Mutating a nanobody against a Rhodococcus DUF3263 protein

The surface our nanobody covers on its target, a DUF3263 domain-containing protein from Rhodococcus, is mostly helical, with nonpolar side chains lying beside charged ones. All structures and effects on binding here are a model's predictions, plausible but unmeasured.

Target: MMNDSIIEDARILEYARRWLPYGGGNSGDLLVEFGMTPACYVARLGKILDGLAARHLEPHVRTQLREFVTNHAHRAR

Starting nanobody: EVQLVESGGGLVQPGGSLRLSCAASGFSITDYIMAWYRQAPGKGRELVAGITSGDLAFYADSVKGRFTISRDNAKNTLYLQMNSLRPEDTAVYYCAAFTLPGYPGGRNEKYWGQGTLVTVSS

Predicted structure:
């Protein structure tokens, strides 16, 4: 079975890694690139970190992304 | 013109090894998520392995620990090292490229090679 959701998860993860040093990206880009609100993006990123696309992610990067998710999980502004 | 050309397929005994190559032209593989898919007879095409920029690799559970995806950016070439091959790994293997987010052109573009046949048989 073709698993296109893993490729999309990998795209989201790459965006998150790229923009983490700059505060995690912007809401306009998330809507245009992924069709997501900031809240949906943060929730989806949390699930991705526990999934196949992130399984081999460097521990330091995983920790930084997990902190980002935790810090923004209550709401996106 | 974008092209992906796979090579390295062949006939191998169970337990053997093969290394697949995918030479890309018309684009830089560092701007894409690169992946290997396979299609066994009578089955759908399935993800085998993928790699993002920065060397983040991911694998289907069925090949984890046996297959290694890698890239050589200077040669613009993607590789799949396949070890401990089993008859169920028999398939046509395809190289694929998917756009990275945030790049203005080709956000929904994906490219496929023609495939290379791997047969694992006694």
């Amino acid at each position: 079975m073709m698993n296109d959701s893993i490729i999309e998860d990998a795209r989201i993860l790459e965006y998150a890694r790229r923009w983490l040093p700059y505060g995690g990206g912007n809401s306009g880009d998330l809507l245009v690139e992924f069709g997501m609100t900031p809240a949906c993006y943060v929730a989806r990123l949390g699930k991705i970190l526990d999934g196949l696309a992130a399984r081999h992610l460097e521990p330091h990067v995983r920790t930084q992304l997990r902190e980002f998710v935790t810090n923004h999980a209550h709401r996106a502004r | 013109e974008v092209q992906l050309v796979e090579s390295g397929g062949g006939l191998v005994q169970p337990g053997g090894s093969l290394r697949l190559s995918c030479a890309a032209s018309g684009f830089s593989i560092t701007d894409y998520i690169m992946a290997w898919y396979r299609q066994a007879p009578g089955k759908g095409r399935e993800l085998v392995a993928g790699i993002t920029s920065g060397d983040l690799a991911f694998y289907a559970d069925s090949v984890k620990g046996r297959f290694t995806i890698s890239r050589d950016n200077a040669k613009n070439t993607l590789y799949l090292q396949m070890n401990s091959l089993r008859p169920e790994d028999t398939a046509v293997y395809y190289c694929a490229a998917f756009t990275l987010p945030g790049y203005p052109g080709g956000r929904n573009e994906k490219y496929w090679g023609q495939g290379t046949l791997v047969t694992v048989s006694s």

Numbering is sequential along each chain, not an antibody scheme. Residues belong to the binder unless marked as the target's.

Trial 1. In CDR3, T99 makes a backbone hydrogen bond to target R11. What does T99L do?

Result: It is predicted to improve binding and becomes the running best. Leucine keeps the same bond, so the contacts leave the gain unexplained.

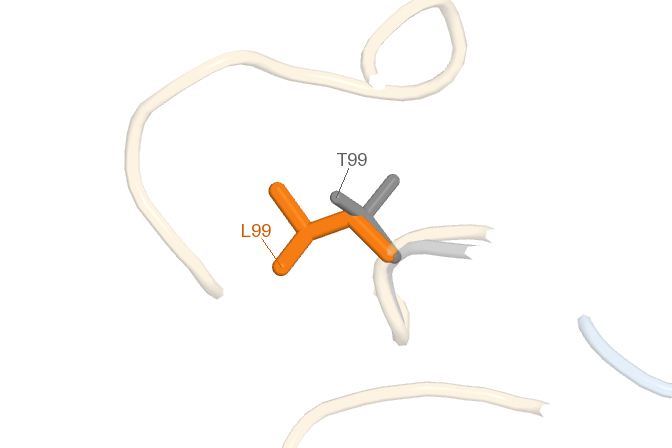
T99L, with the old side chain gray and the new orange; target residues, blue elsewhere, are too distant to draw. In every panel, a dashed line is a polar contact in that particular model; the text follows the consensus of the predictions, so the two can differ.

Trial 2. K110, also in CDR3, has no lasting contact with the target. Can K110Q matter?

Result: It is expected to help, and we keep it. Glutamine rests against target M1 and M2 and hydrogen-bonds to the latter's backbone, perhaps steadying the target's N-terminus.

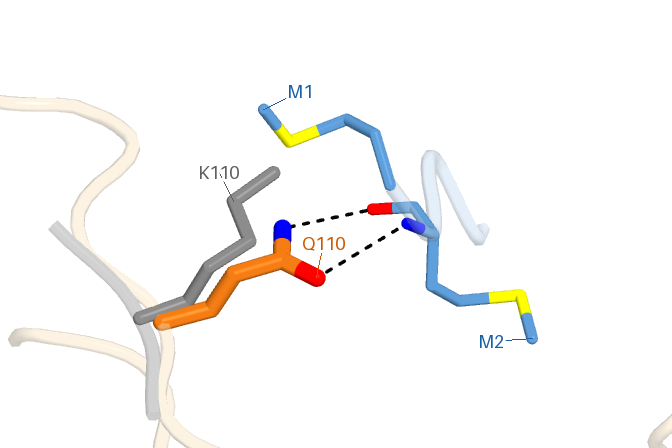
K110Q beside target M1 and M2.

Trial 3. F98 in CDR3 lies against target I7. How does F98I fare?

Result: Predicted binding is greatly reduced, with no reliable placement of the binder. A smaller, branched side chain may not fill the ring's space. F98 stays.

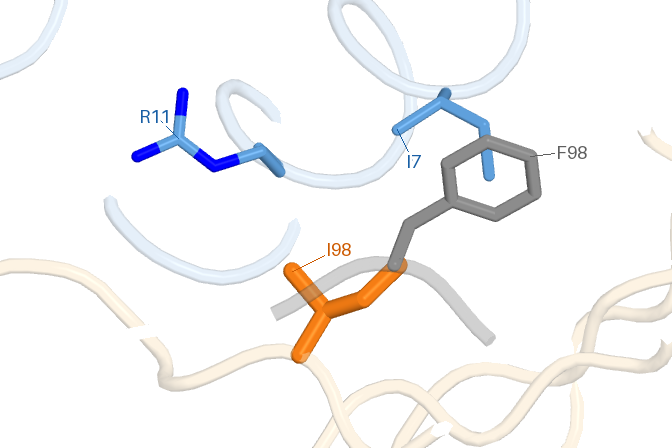
F98I with target I7 and R11.

Trial 4. Q110 touches target M1 and M2. What happens with Q110L?

Result: It is expected to hurt badly, leaving the binding arrangement uncertain, and is dropped. Leucine cannot make glutamine's side-chain hydrogen bond, and this position may prefer a polar residue.

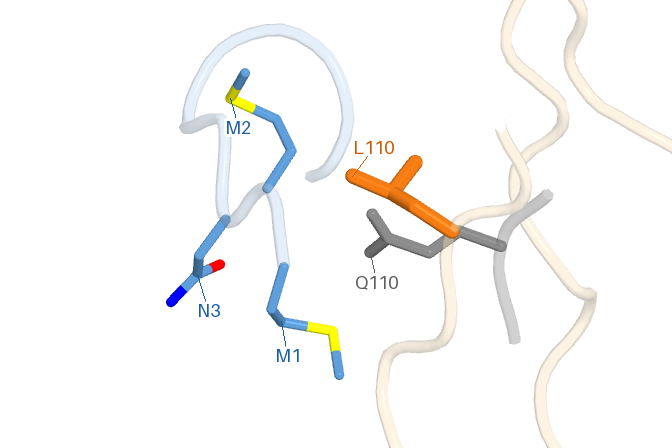
Q110L, laid onto the earlier design's pose, with target M1, M2 and N3.

Trial 5. In CDR2, F58 contacts target I6, I7, A10 and A53. What about F58Q?

Result: It is predicted to impair binding severely, and no convincing complex emerges. Polar glutamine is probably a poor cover for this nonpolar patch. We keep F58.

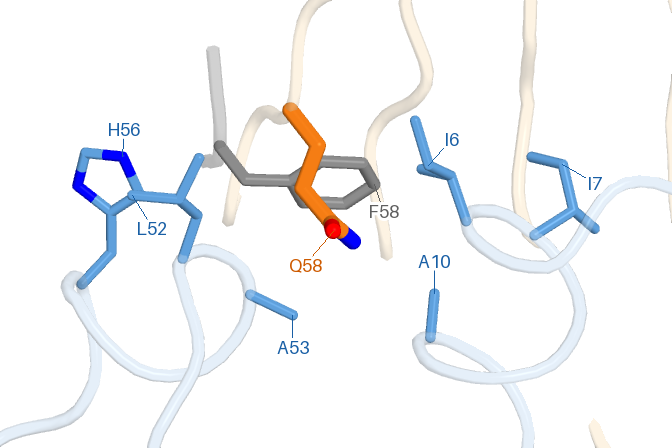
F58Q among target I6, I7, A10, L52, A53 and H56.

Trial 6. In CDR2, S53 hydrogen-bonds to target E14 and Y59 grazes target L52 and H56. L99 and Q110 bond to target R11 and M2, respectively. What follows from S53M/Y59R/L99D/Q110F?

Result: Predicted binding is sharply reduced, and the set is discarded. With no trustworthy structure we cannot assign blame, though position 110 has again turned nonpolar.

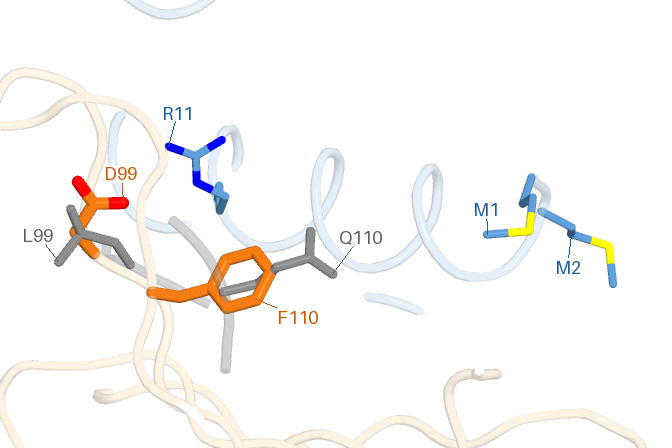
Q110F and L99D with target M1, M2 and R11.

Trial 7. Y103 in CDR3 has no regular partner on the target. What does Y103R bring?

Result: Predicted binding is improved, giving a new running best. The arginine sits near target R18, another positive charge, so the contacts do not explain the benefit.

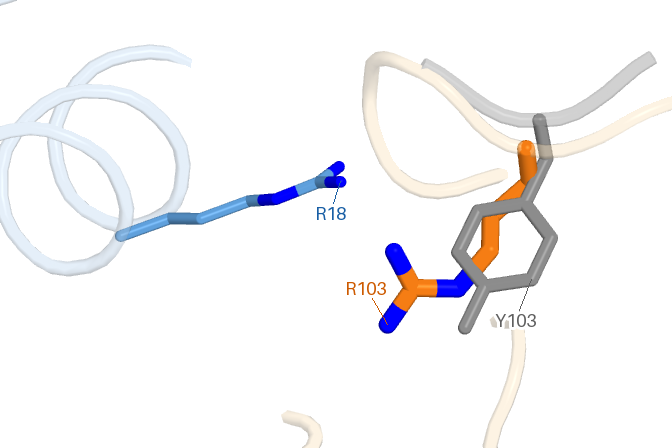
Y103R near target R18.

Trial 8. Y59 touches target H56; in CDR3, L99 bonds to target R11, L100 lies against target E14, and N108 has no stable contact. How does Y59H/L99F/L100I/N108I compare?

Result: It is expected to hurt greatly and is set aside. H59 only brushes target L52, while the other three positions keep their contact patterns. However, P101 leaves target Y15, and G102 and R107 lose hydrogen bonds to target E33 and V32, suggesting that CDR3 shifts.

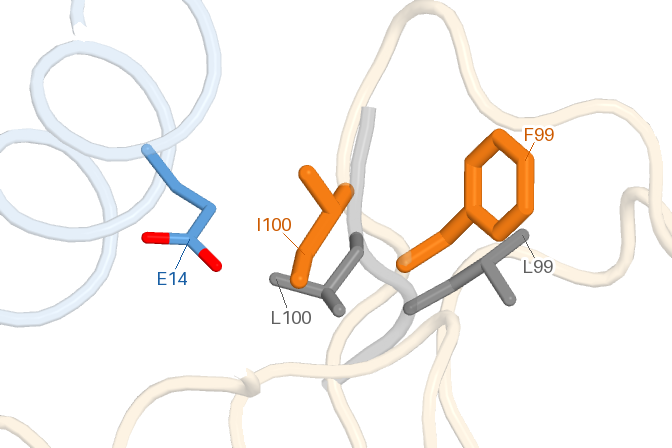
L100I and L99F with target E14.

Trial 9. L56 in CDR2 leans on target H56 and L57. Does its isomer, through L56I, behave differently?

Result: It is predicted to impair binding, so the running best stands. Isoleucine only skims target R17 and H56; its earlier branch may fit poorly in this version of the loop.

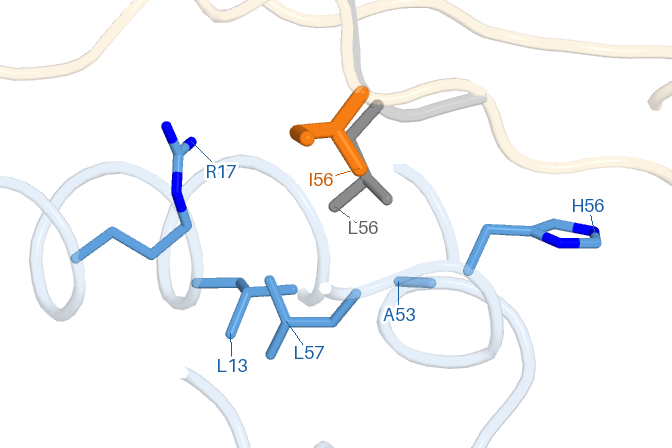
L56I with target L13, R17, H56 and L57.

Trial 10. I33 in CDR1 contacts target A10 and R11. In CDR2, T52 hydrogen-bonds to target E14, L56 meets target H56 and L57, and A57 grazes target H56. What of I33L/T52V/L56I/A57I?

Result: The set is predicted to improve binding, and all four carry forward. L33 contacts target I7 and A10, V52 target E14, and I56 target L13 and E14, while I57 makes a backbone hydrogen bond to target H56. Hydrogen bonds to target E14 and V32 go, but D55 gains a salt bridge to target R17 and a backbone bond to target L57. CDR2 seems to reseat, which may explain why I56 is now accommodated, though no single mutation can be credited.

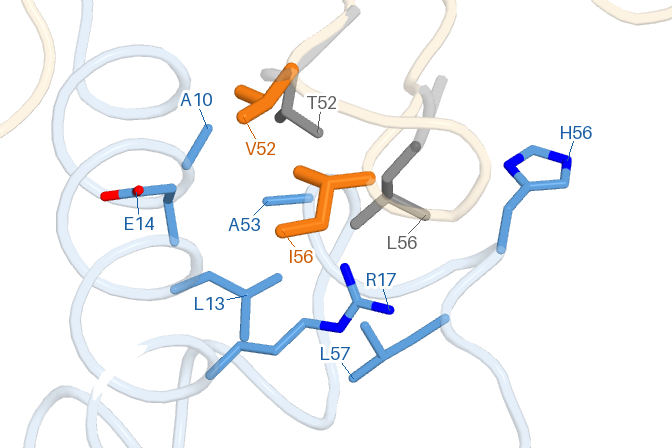
L56I and T52V with target L13, E14, R17, H56 and L57.

Trial 11. D55 in CDR2 pairs with target R17 and bonds to the backbones of target L57 and E58. What does D55W do?

Result: It is expected to hurt and is not kept. Tryptophan lies against target E14, R17 and L57, but this apparently cannot replace the salt bridge and hydrogen bonds. Y59 also leaves target H56.

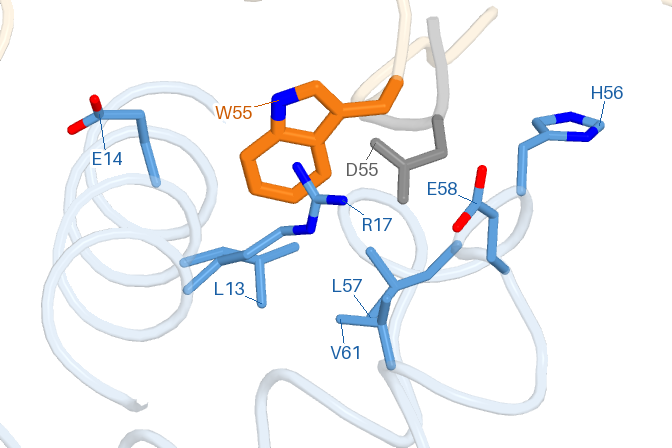
D55W with target E14, R17, L57 and E58.

Trial 12. F98 still rests on target I7. What changes with F98W?

Result: Predicted binding is essentially unchanged, so F98 remains. Tryptophan reaches target M2 as well as I7, and R107 engages target V32, without evident benefit. Either aromatic ring seems to serve.

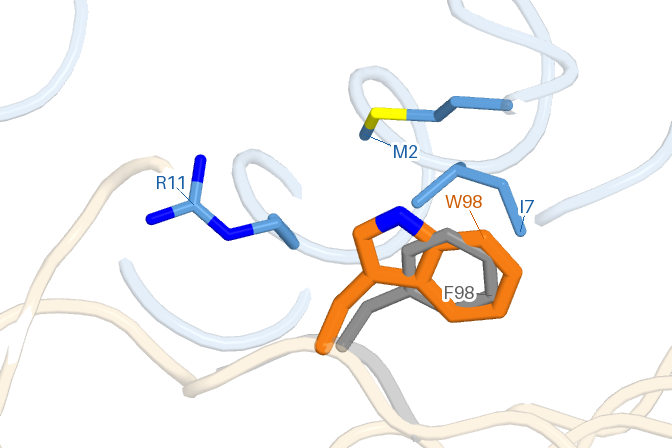
F98W with target M2, I7 and R11.

Trial 13. Q110 touches target M1 and bonds to the backbone of target M2. What if Q110K restores the lysine?

Result: Predicted binding is about the same, and Q110 stays. Lysine finds no lasting partner, and I57 and Y59 lose contacts with target H56. The contacts do not explain this tolerance; glutamine's earlier advantage may depend on the surrounding design.

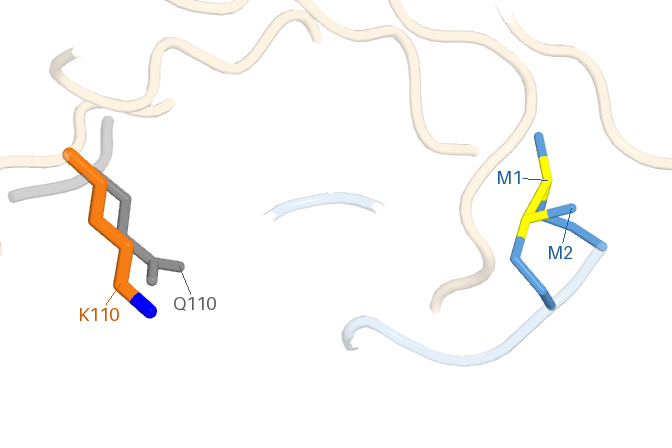
Q110K beside target M1 and M2.

Trial 14. I57 makes a backbone hydrogen bond to target H56. Does I57L matter?

Result: Predicted binding is roughly unchanged, and we retain I57. Leucine keeps the bond and adds packing against that histidine. A backbone interaction presumably accommodates either isomer.

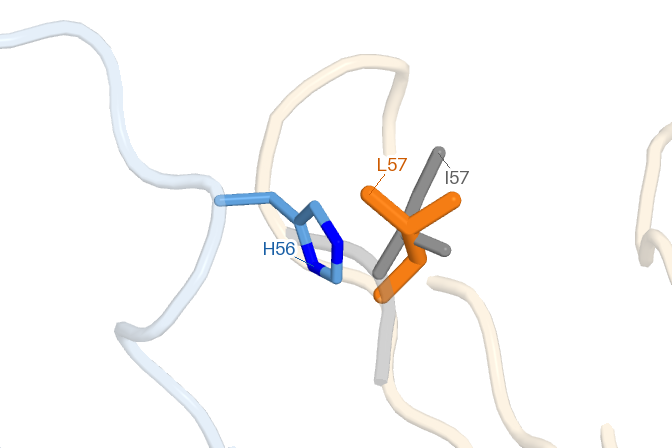
I57L beside target H56.

Trial 15. D55 pairs with target R17, Y59 touches target H56, and L99 bonds to target R11. In CDR3, R107 hydrogen-bonds to target R11, E33 and F34. How does D55T/Y59H/L99K/R107K fare?

Result: Predicted binding is reduced, and the running best holds. T55 and K99 keep backbone bonds, but the salt bridge goes, K107 disengages, and positions 57 and 59 lose contacts with target H56. Any of these losses could contribute.

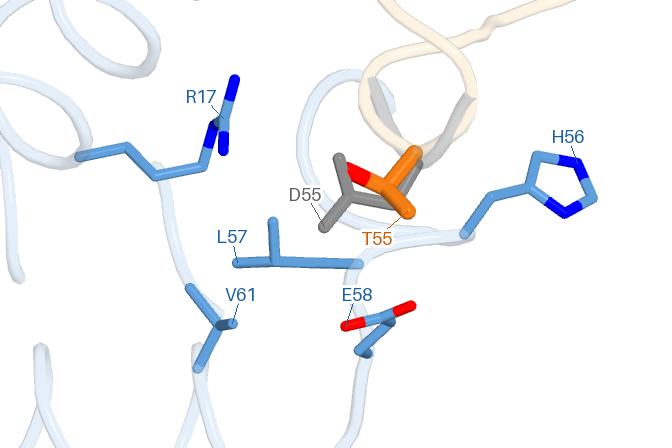
D55T with target R17, H56, L57 and E58.

Trial 16. I57 bonds to target H56, F98 meets target I7, R103 now forms a salt bridge with target E14, and R107 holds target R11, E33 and F34. What about I57L/F98V/R103D/R107Y?

Result: It is predicted to impair binding strongly and is dropped. L57 keeps its bond and V98 touches target M2 and I7, but D103 merely brushes target E33 and Y107 loses its hold. Since I57L alone is neutral, losing the ring or the arginines is the likelier cause.

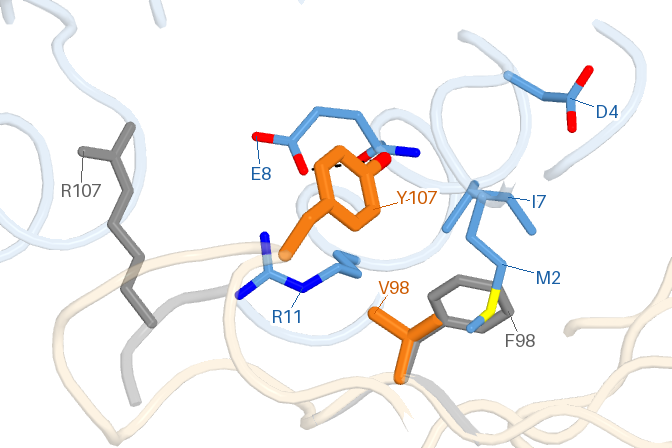
R107Y and F98V, the old binder laid onto the new pose, with target M2, D4, I7, E8 and R11.

Trial 17. S28 in CDR1 has no consistent contact, I56 meets target L13 and E14, I57 bonds to target H56, and R103 pairs with target E14. Where does S28T/I56N/I57T/R103G lead?

Result: It is expected to hurt severely and is not adopted. N56 and T57 make only glancing contacts, T28 and G103 have no steady ones, and D55 lets go of target R17 and L57. Polar replacements may unseat CDR2, although the lost arginine could also matter.

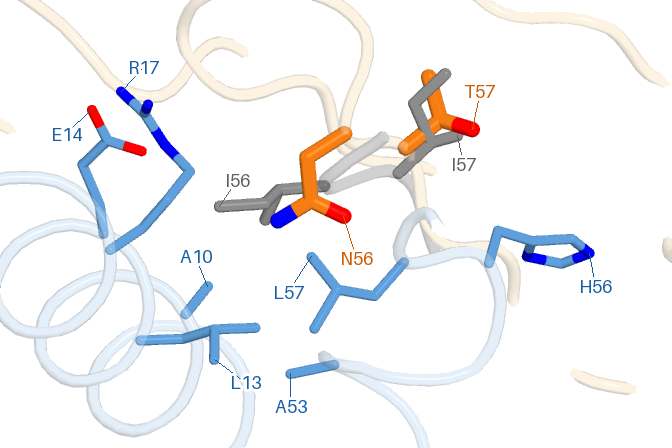
I56N and I57T with target L13, E14, A53, H56 and L57.

Trial 18. D55 engages target R17, L57 and E58. What happens with D55L?

Result: Predicted binding is reduced, so D55 stays. Leucine only rests against target R17, and P101 loses a backbone bond to target R18, although framework D61 gains a salt bridge to target R55. As with tryptophan and threonine, the missing carboxylate probably matters.

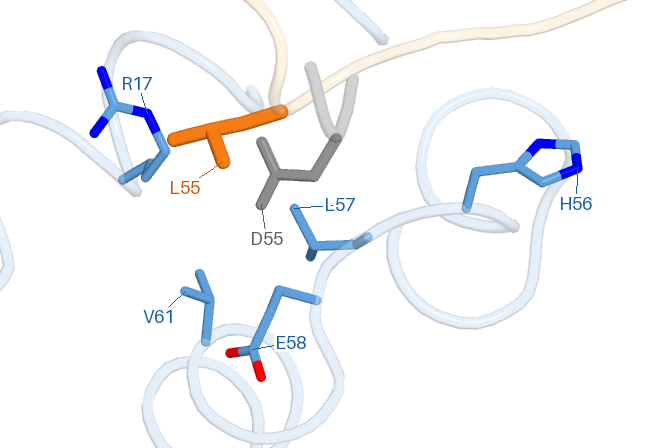
D55L with target R17, L57 and E58.

The overall best is the design from trial 10, carrying I33L/T52V/L56I/A57I/T99L/Y103R/K110Q. Its predicted binding is greatly improved over the start, and its interface is modelled with confidence.

Final nanobody: EVQLVESGGGLVQPGGSLRLSCAASGFSITDYLMAWYRQAPGKGRELVAGIVSGDIIFYADSVKGRFTISRDNAKNTLYLQMNSLRPEDTAVYYCAAFLLPGRPGGRNEQYWGQGTLVTVSS

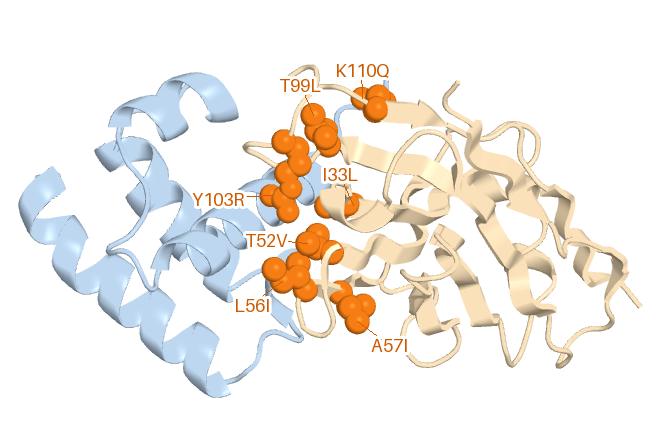
The final complex, target pale blue and binder pale orange, with mutated side chains as orange spheres.

What, then, does this target want? The predictions favor aromatic rings on its nonpolar patch: F58 over target I6, I7, A10, L52 and A53, and phenylalanine or tryptophan at 98 against target I7. They favor aspartate at 55 facing target R17, supported by aliphatic residues at 33, 52, 56 and 57, which arrive as a group.

In CDR3, they favor leucine at 99, arginine at 103 near target E14, and a polar residue at 110. Arginine at 107, bonding to the backbones of target E33 and F34, also looks worth keeping, though it is never changed alone. They argue against removing the rings at 58 and 98, neutralizing 55, making 110 nonpolar, or disturbing how P101 and G102 meet target Y15 and E33.